One arginine stands out on our target, a CARDB domain-containing protein. It is the only positively charged side chain at the site we are looking at, where it sits on a strand among hydrophobic, polar and acidic neighbours.

Here is the target: MPLASQTQQSSTTPEQTCTDALLLRNYEGATAVSIDIVVSDDGQPVHETTVTLDPLTIESVDLPIAPGEYCVTATIDQSQAEATCTLSDEPTALAFVEAGNGVVSVVDEAY

And here is the starting design, a helical minibinder of 79 residues: QLSVEEAKEIIREVLEEIGDEELKKLLKAYANSKDKKEKKKILRKLMRGILKKSNKKYPSPEYDRKIRKAFKALAKANQ

The predicted pose of the binder on its target:
């Protein structure tokens, strides 16, 4: 393949994406929150992102990973939580990160 | 334990409170679909859309759990 000598190695091959794999909730009534998310597979970080949520919002995160079981670690200023979550696009998969009142939690509600 | 009919009624009521016509169309499409894979995709879109909009309008963990229980019942019925 002719190269434009751009970033031919930045993306390797077709990757899978879990659409709306993780929901993030800020249940504070007046305070925005920034949540640092690390998704790990067998102890190895495979994806990291930070999301700032306005008061009383839920946002979803697409993850560039294959559906599967992962450790989701969420961090806010003075709180960190983690849980093993099944991340997939099945309708029964529902992994939730909730933040408010200085506390963060990670809950896997897969059915 | 919610029946499918109870779950549908809960979701219908929430949609009337939200007033979002796109989500109402998704519920109708779910009810009219006979393709199991299509129903799963619609259900996922519907659940996430309702949760996002209801939390802004009615930020209650109890209300949120009620909605999630309704979707769990529908998901089991679709399997």
């Amino acid at each position: 393949m002719p190269l434009a000598s751009q970033t031919q190695q930045s993306s390797t091959t077709p990757e899978q994406t879990c659409t709306d794999a993780l929901l993030l909730r800020n249940y504070e009534g007046a305070t925005a929150v920034s949540i640092d998310i690390v998704v790990s597979d067998d102890g190895q970080p495979v994806h990291e992102t930070t999301v700032t949520l306005d008061p009383l919002t839920i946002e979803s995160v697409d993850l560039p990973i294959a559906p599967g079981e992962y450790c989701v670690t969420a961090t806010i200023d003075q709180s960190q939580a983690e849980a093993t979550c099944t991340l997939s696009d099945e309708p029964t998969a529902l992994a939730f990160v909730e933040a408010g009142n200085g506390v963060v939690s990670v809950v896997d509600e897969a059915y | 334990q919610l029946s499918v009919e109870e779950a549908k009624e809960i979701i219908r009521e929430v949609l009337e409170e939200i007033g979002d016509e796109e989500l109402k169309k998704l519920l109708k499409a779910y009810a009219n679909s006979k393709d199991k894979k299509e129903k799963k995709k619609i259900l996922r879109k519907l659940m996430r859309g309702i949760l996002k909009k209801s939390n802004k309008k009615y930020p209650s963990p109890e209300y949120d759990r009620k909605i999630r229980k309704a979707f769990k019942a529908l998901a089991k019925a679709n399997q």

Every structure here is computed, and every effect on binding is judged from those models, with nothing measured. Each variant is made from the best design so far, which I call the template, and compared with it.

## N55S and P61I

We begin with a pair of substitutions. The binder's Asn55, in helix 3, hydrogen-bonds to the target's Arg25 and Leu56 backbone and rests against its Ile58. The binder's Pro61, in helix 4, only grazes that arginine.

Together, N55S and P61I have essentially no predicted effect, so the template stays. The variant cannot be placed reliably on the target, leaving no contacts to interpret.

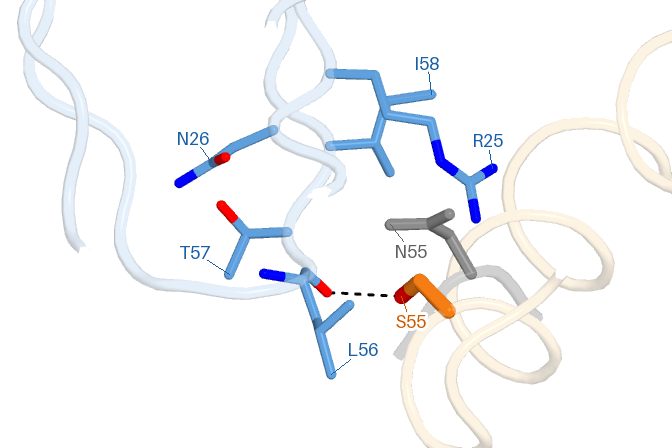
N55S, with the old side chain gray, the new one orange, and target residues including Arg25, Leu56 and Ile58 blue. Dashes in these pictures mark polar contacts in a single prediction; a bond that most other predictions lack is treated as absent in the text.

## N55A

Now Asn55 alone becomes alanine, giving up the amide that reaches the target's Arg25 and Leu56.

The way I read the prediction, N55A is a gain for binding, and it enters the template. Ala55 nestles against the target's Thr57 and Ile58 and bonds to Arg25 through its own backbone. Nearby, the binder's Lys56 meets the target's Leu56, while its Pro61 and Asp64 reach the target's Tyr27. A small, nonpolar side chain probably lets this region settle closer.

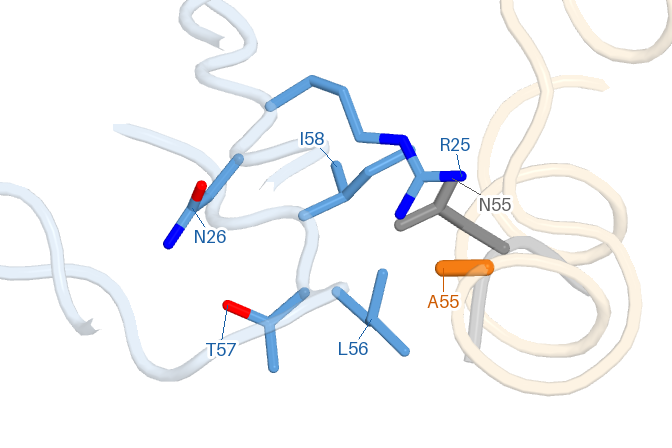
N55A beside the target's Arg25, Thr57 and Ile58.

## R68L

In helix 4, the binder's Arg68 lies against the target's Phe96 and forms a salt bridge with its Glu109.

The computed call for R68L is a gain, and we carry it forward. Leu68 still touches both residues, and the binder's Lys72 takes over the salt bridge. I infer that leucine suits the aromatic surface better, while a neighbour satisfies the charge.

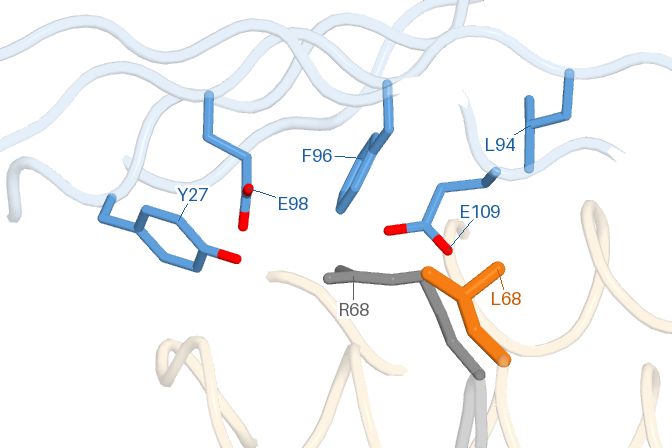
R68L near the target's Leu94, Phe96 and Glu109.

## A55R

Back in helix 3, arginine replaces Ala55, which sits against the target's Thr57 and Ile58 and bonds to its Arg25.

Mark A55R as a far worse predicted binder; alanine stays. Arg55 merely brushes the target's Leu56, and several nearby contacts go, including the backbone bond from the binder's Tyr58 to the target's Arg25. There seems to be too little room for a long, charged side chain.

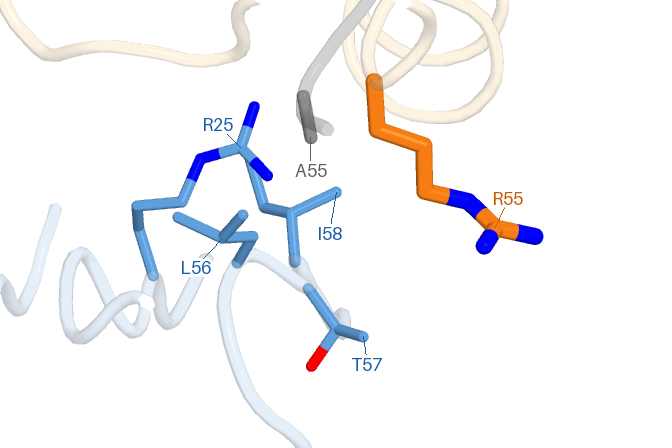
A55R with the target's Arg25, Leu56, Thr57 and Ile58.

## P61L

The binder's Pro61, at the start of helix 4, now leans on the target's Tyr27. Here it becomes leucine.

The P61L variant is predicted to engage the target less strongly than the template does. Leucine touches the same tyrosine, so the contacts don't explain the loss. Perhaps proline's rigidity helps shape the start of the helix.

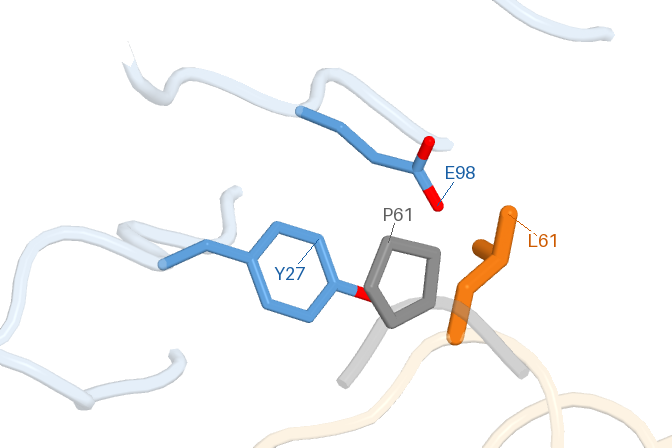
P61L beside the target's Tyr27 and Glu98.

## R48K

The binder's Arg48, in helix 3, bonds to the backbone of the target's Asp20 and touches its Leu23. Lysine keeps the charge on a smaller group.

For R48K, the modelled effect is about nil, and the template is unchanged. Lys48 makes a salt bridge with that aspartate, plausibly an even trade for the backbone bond.

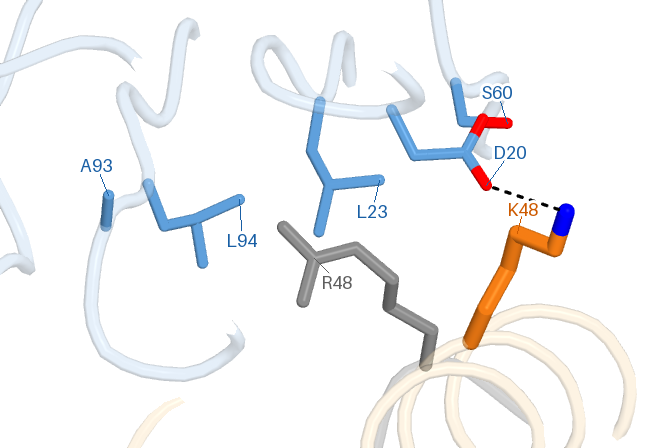
R48K near the target's Asp20, Leu23 and Ser60.

## D64Q and R65S

Next, adjacent helix 4 residues lose their charges. The binder's Asp64 pairs with the target's Arg25 and hydrogen-bonds to its Tyr27, though it sits near the like-charged Glu98. The binder's Arg65 covers the target's Phe96 and pairs with its Glu98 and Glu109.

As I see it, this is a large predicted loss. Gln64 only rests against the target's Arg25, and Ser65 makes no lasting contact. The missing salt bridges are the likely cause, but we cannot divide the blame between the substitutions.

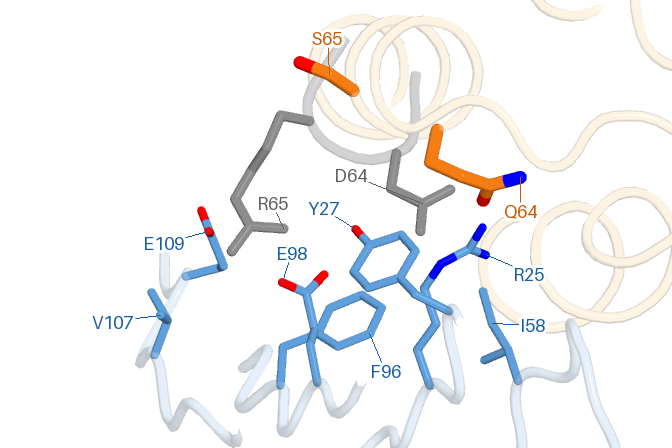
D64Q and R65S with the target's Arg25, Tyr27, Phe96, Glu98 and Glu109.

## Y58G

Glycine replaces the binder's Tyr58, in the loop between helices 3 and 4, whose backbone bonds to the target's Arg25.

The computed verdict on Y58G is a large loss. Gly58 lacks that bond and hardly reaches the target's Leu56, while the binder's Ala55 lets go of the target's Arg25 and Ile58. Glycine has the same backbone groups, so I suspect the tyrosine holds the loop in a shape that presents them.

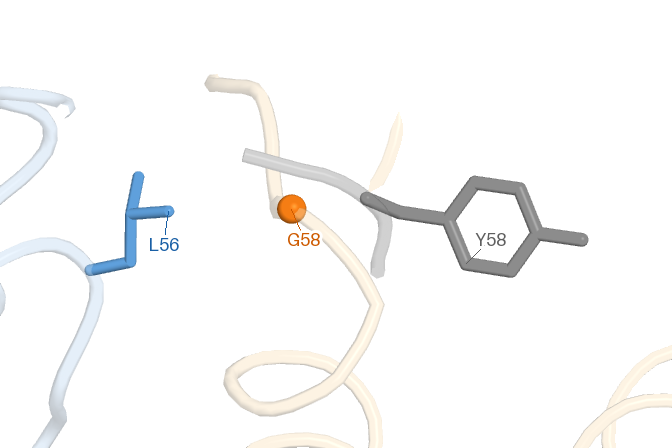
Y58G beside the target's Leu56.

## S60Y

In the same loop, the binder's Ser60 skims the target's Arg25 and Tyr27. It becomes a much larger tyrosine.

Put S60Y down as probably neutral in the models; serine stays. Tyr60 makes the same faint contacts, suggesting that this position lies at the edge of the interface.

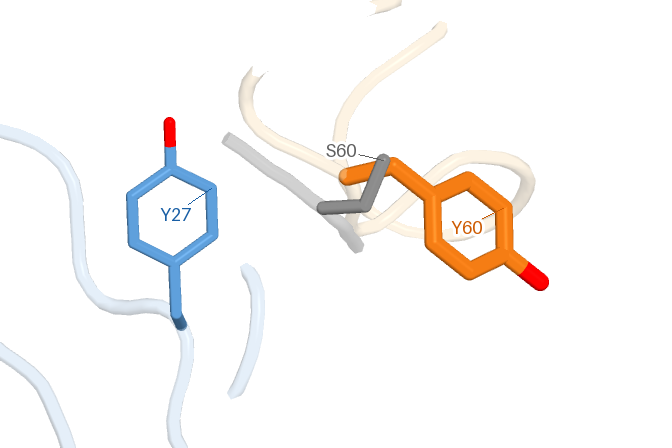
S60Y near the target's Tyr27.

## P59D

Next door, aspartate replaces the binder's Pro59, which rests on the target's Leu56.

The P59D variant is expected to hold the target less strongly than the template. Asp59 makes only glancing contacts, and the binder's Asp64 loses its bond to the target's Tyr27. A carboxylate is a poor partner for leucine, and the loop may also loosen without proline.

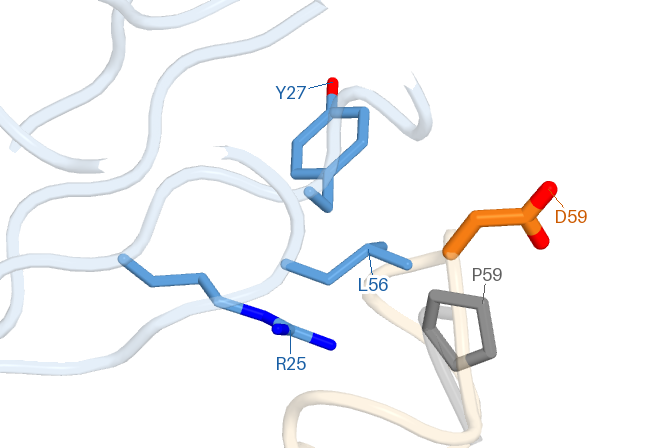
P59D with the target's Arg25, Tyr27 and Leu56.

## L51K

The binder's Leu51, in helix 3, only lightly touches the target's Leu23 and Ile58. Here it becomes lysine.

The prediction for L51K is strongly unfavorable. No dependable arrangement of the complex emerges, so I cannot describe new contacts. One reasonable guess is that burying a charge against this hydrophobic patch is costly.

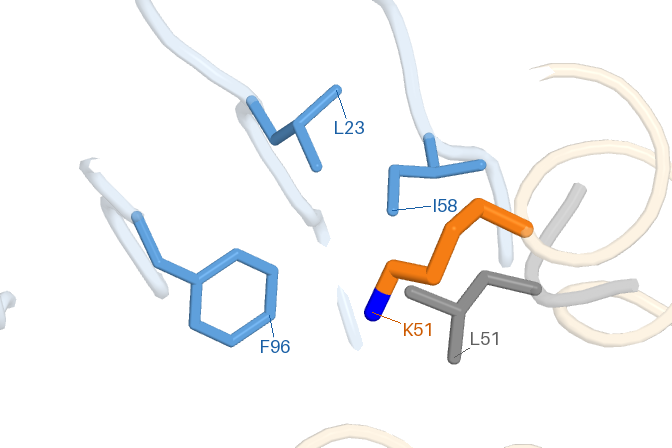
L51K near the target's Leu23, Ile58 and Phe96.

## R48K and K72M

R48K returns, opposite the target's Asp20, together with K72M in helix 4. The binder's Lys72 holds the target's Glu109 by a salt bridge and a bond to its backbone, and touches its Tyr111.

I read the pair as a predicted gain, and both join the template. Lys48 again pairs with the target's Asp20, Met72 lies on the target's Thr92 and Leu94, and the binder's Leu51 settles onto the target's Leu23 and Ile58. Since R48K alone is neutral, methionine's nonpolar packing probably makes the difference, though the two may cooperate.

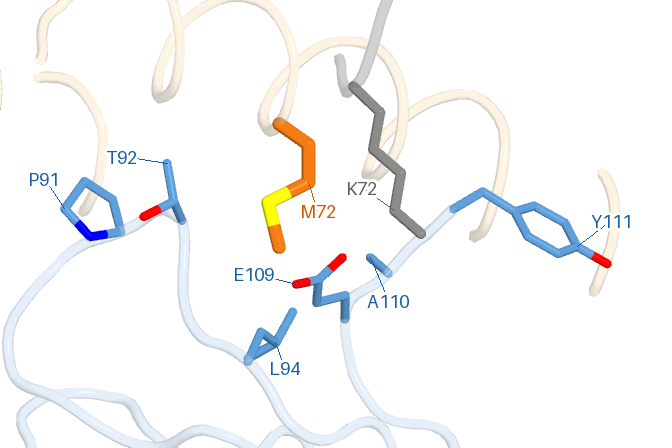
K72M with the target's Thr92, Leu94, Glu109 and Tyr111.

## R44K and D64N

Both substitutions are conservative. The binder's Arg44, in helix 3, bonds to the target's backbone at Thr19 and Asp89 and pairs with its Asp20. The binder's Asp64 still holds the target's Arg25 and Tyr27.

The modelled call is a large loss. Lys44 keeps the backbone bonds without the salt bridge, and Asn64 retains only a hydrogen bond to the target's Arg25. Weaker charge pairing could explain this, with either substitution or both responsible.

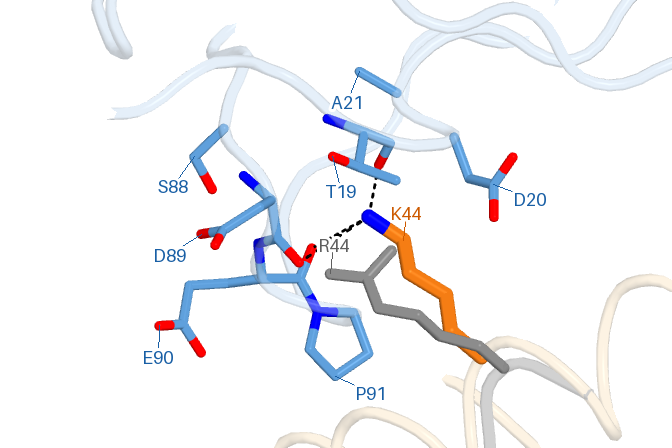
R44K near the target's Thr19, Asp20, Asp89 and Pro91.

## K52I

In the current template, Lys52 of helix 3 scarcely reaches the target's Ile58. It becomes isoleucine.

K52I goes down as probably a worse binder, by prediction. Ile52 does pack against that residue, but the binder's Leu51 leaves the target's Leu23, and the binder's Arg44 rearranges its bonds. The new contact may come at the price of shifting the helix.

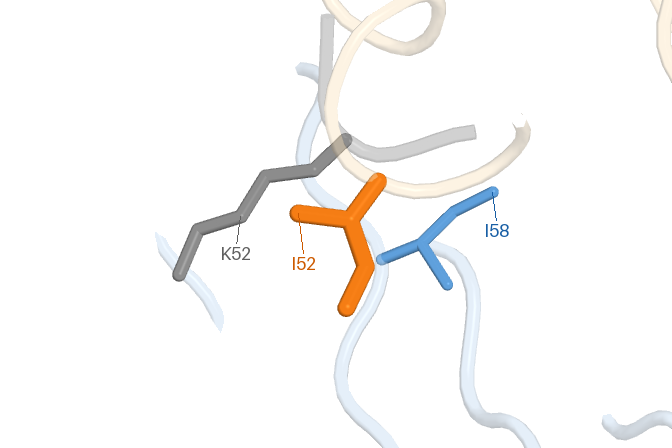
K52I beside the target's Ile58.

## P61R

We return to the binder's Pro61, still against the target's Tyr27, this time with arginine.

In the models, the P61R variant engages the target less strongly than the template. Arg61 keeps the tyrosine contact and even adds a salt bridge to the target's Glu98, but the binder's Leu51 and Leu68 both lose the target's Leu23. Together with P61L, this suggests that proline's shape matters here.

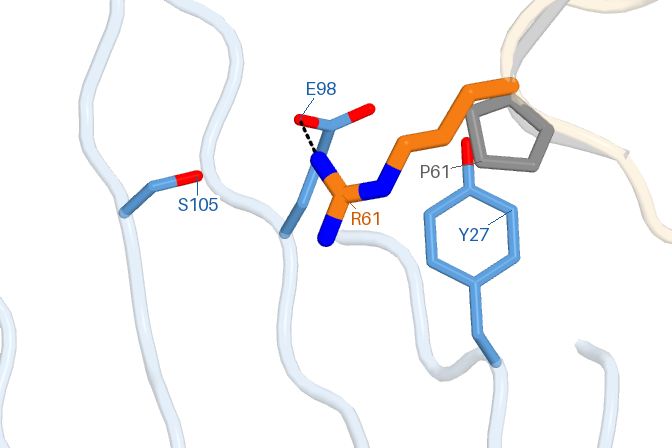
P61R with the target's Tyr27 and Glu98.

## R44A and R65K

The binder's Arg44, which grips the target's loops at Thr19, Asp20 and Asp89, becomes alanine. Its Arg65, on the target's Phe96 and Glu98, becomes lysine.

The computed effect is strongly unfavorable. Ala44 has no stable contact, and Lys65 only just reaches the glutamate. Arginine's reach and broad, flat charged group may matter at both positions, but neither substitution is tested alone.

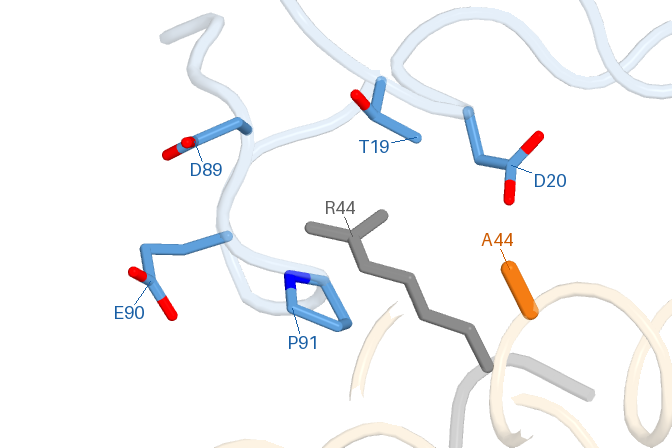
R44A near the target's Thr19, Asp20, Asp89 and Pro91.

## M47R

The binder's Met47, in helix 3, has no consistent contact with the target. It becomes arginine.

To my eye, M47R is a predicted gain, and it is kept. Arg47 bonds to the backbone of the target's Asp20 and lies against its Leu94. The binder's Leu68 also reaches that leucine, and its Arg44 gains a salt bridge to the target's Asp89. A long, positive hydrogen-bond donor seems well suited to these acidic loops.

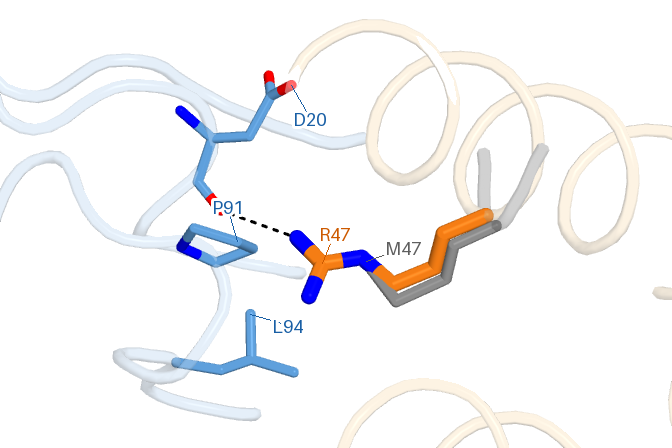
M47R with the target's Asp20, Pro91 and Leu94.

## What this target wants

That last variant is the best overall. It carries N55A, R68L, R48K, K72M and M47R, has a confidently modelled interface, and is predicted to bind far better than the starting design.

Here is its sequence: QLSVEEAKEIIREVLEEIGDEELKKLLKAYANSKDKKEKKKILRKLRKGILKKSAKKYPSPEYDRKILKAFMALAKANQ

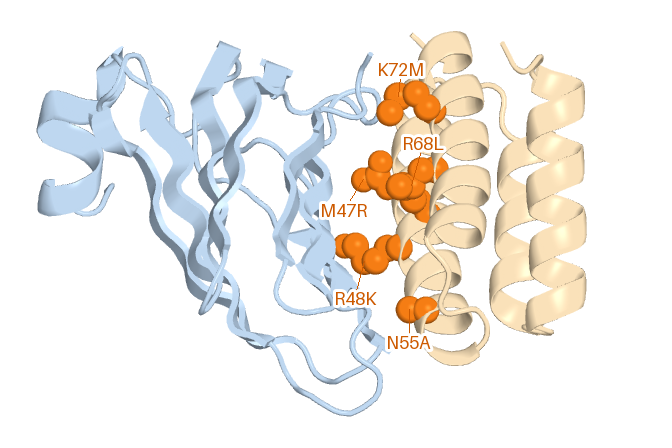
The final complex, with the target pale blue, the binder pale orange, and side chains that differ from the start as orange spheres.

The predictions favor a nonpolar centre with matched charges around it. The binder's Leu51, Leu68 and Met72 cover the surface formed by the target's Leu23, Ile58, Leu94 and Phe96. Keep these binder positions hydrophobic, even where a contact at first looks slight.

Along helix 3, they favor positive side chains facing the target's Asp20, Asp89 and Glu90. The binder supplies Lys40, Arg44, Arg47 and Lys48, although arginine and lysine do about equally well at position 48 when compared directly.

Around the target's Arg25, they favor a close fit: alanine at binder position 55, Tyr58 and Pro59 in the loop, and Pro61 opening helix 4. The binder's Asp64 pairs with that arginine, and its Arg65 with the target's Glu98 and Glu109. Remember that the evidence for binder positions 44, 64 and 65 comes only from paired substitutions.

What the models disfavor in the binder is a long, charged side chain at 55, lysine at 51, glycine at 58, replacing either proline, and weakening the salt bridges. And as K52I and P61R show, a substitution can add an attractive contact and still lower predicted binding, so always check what happens across the rest of the interface.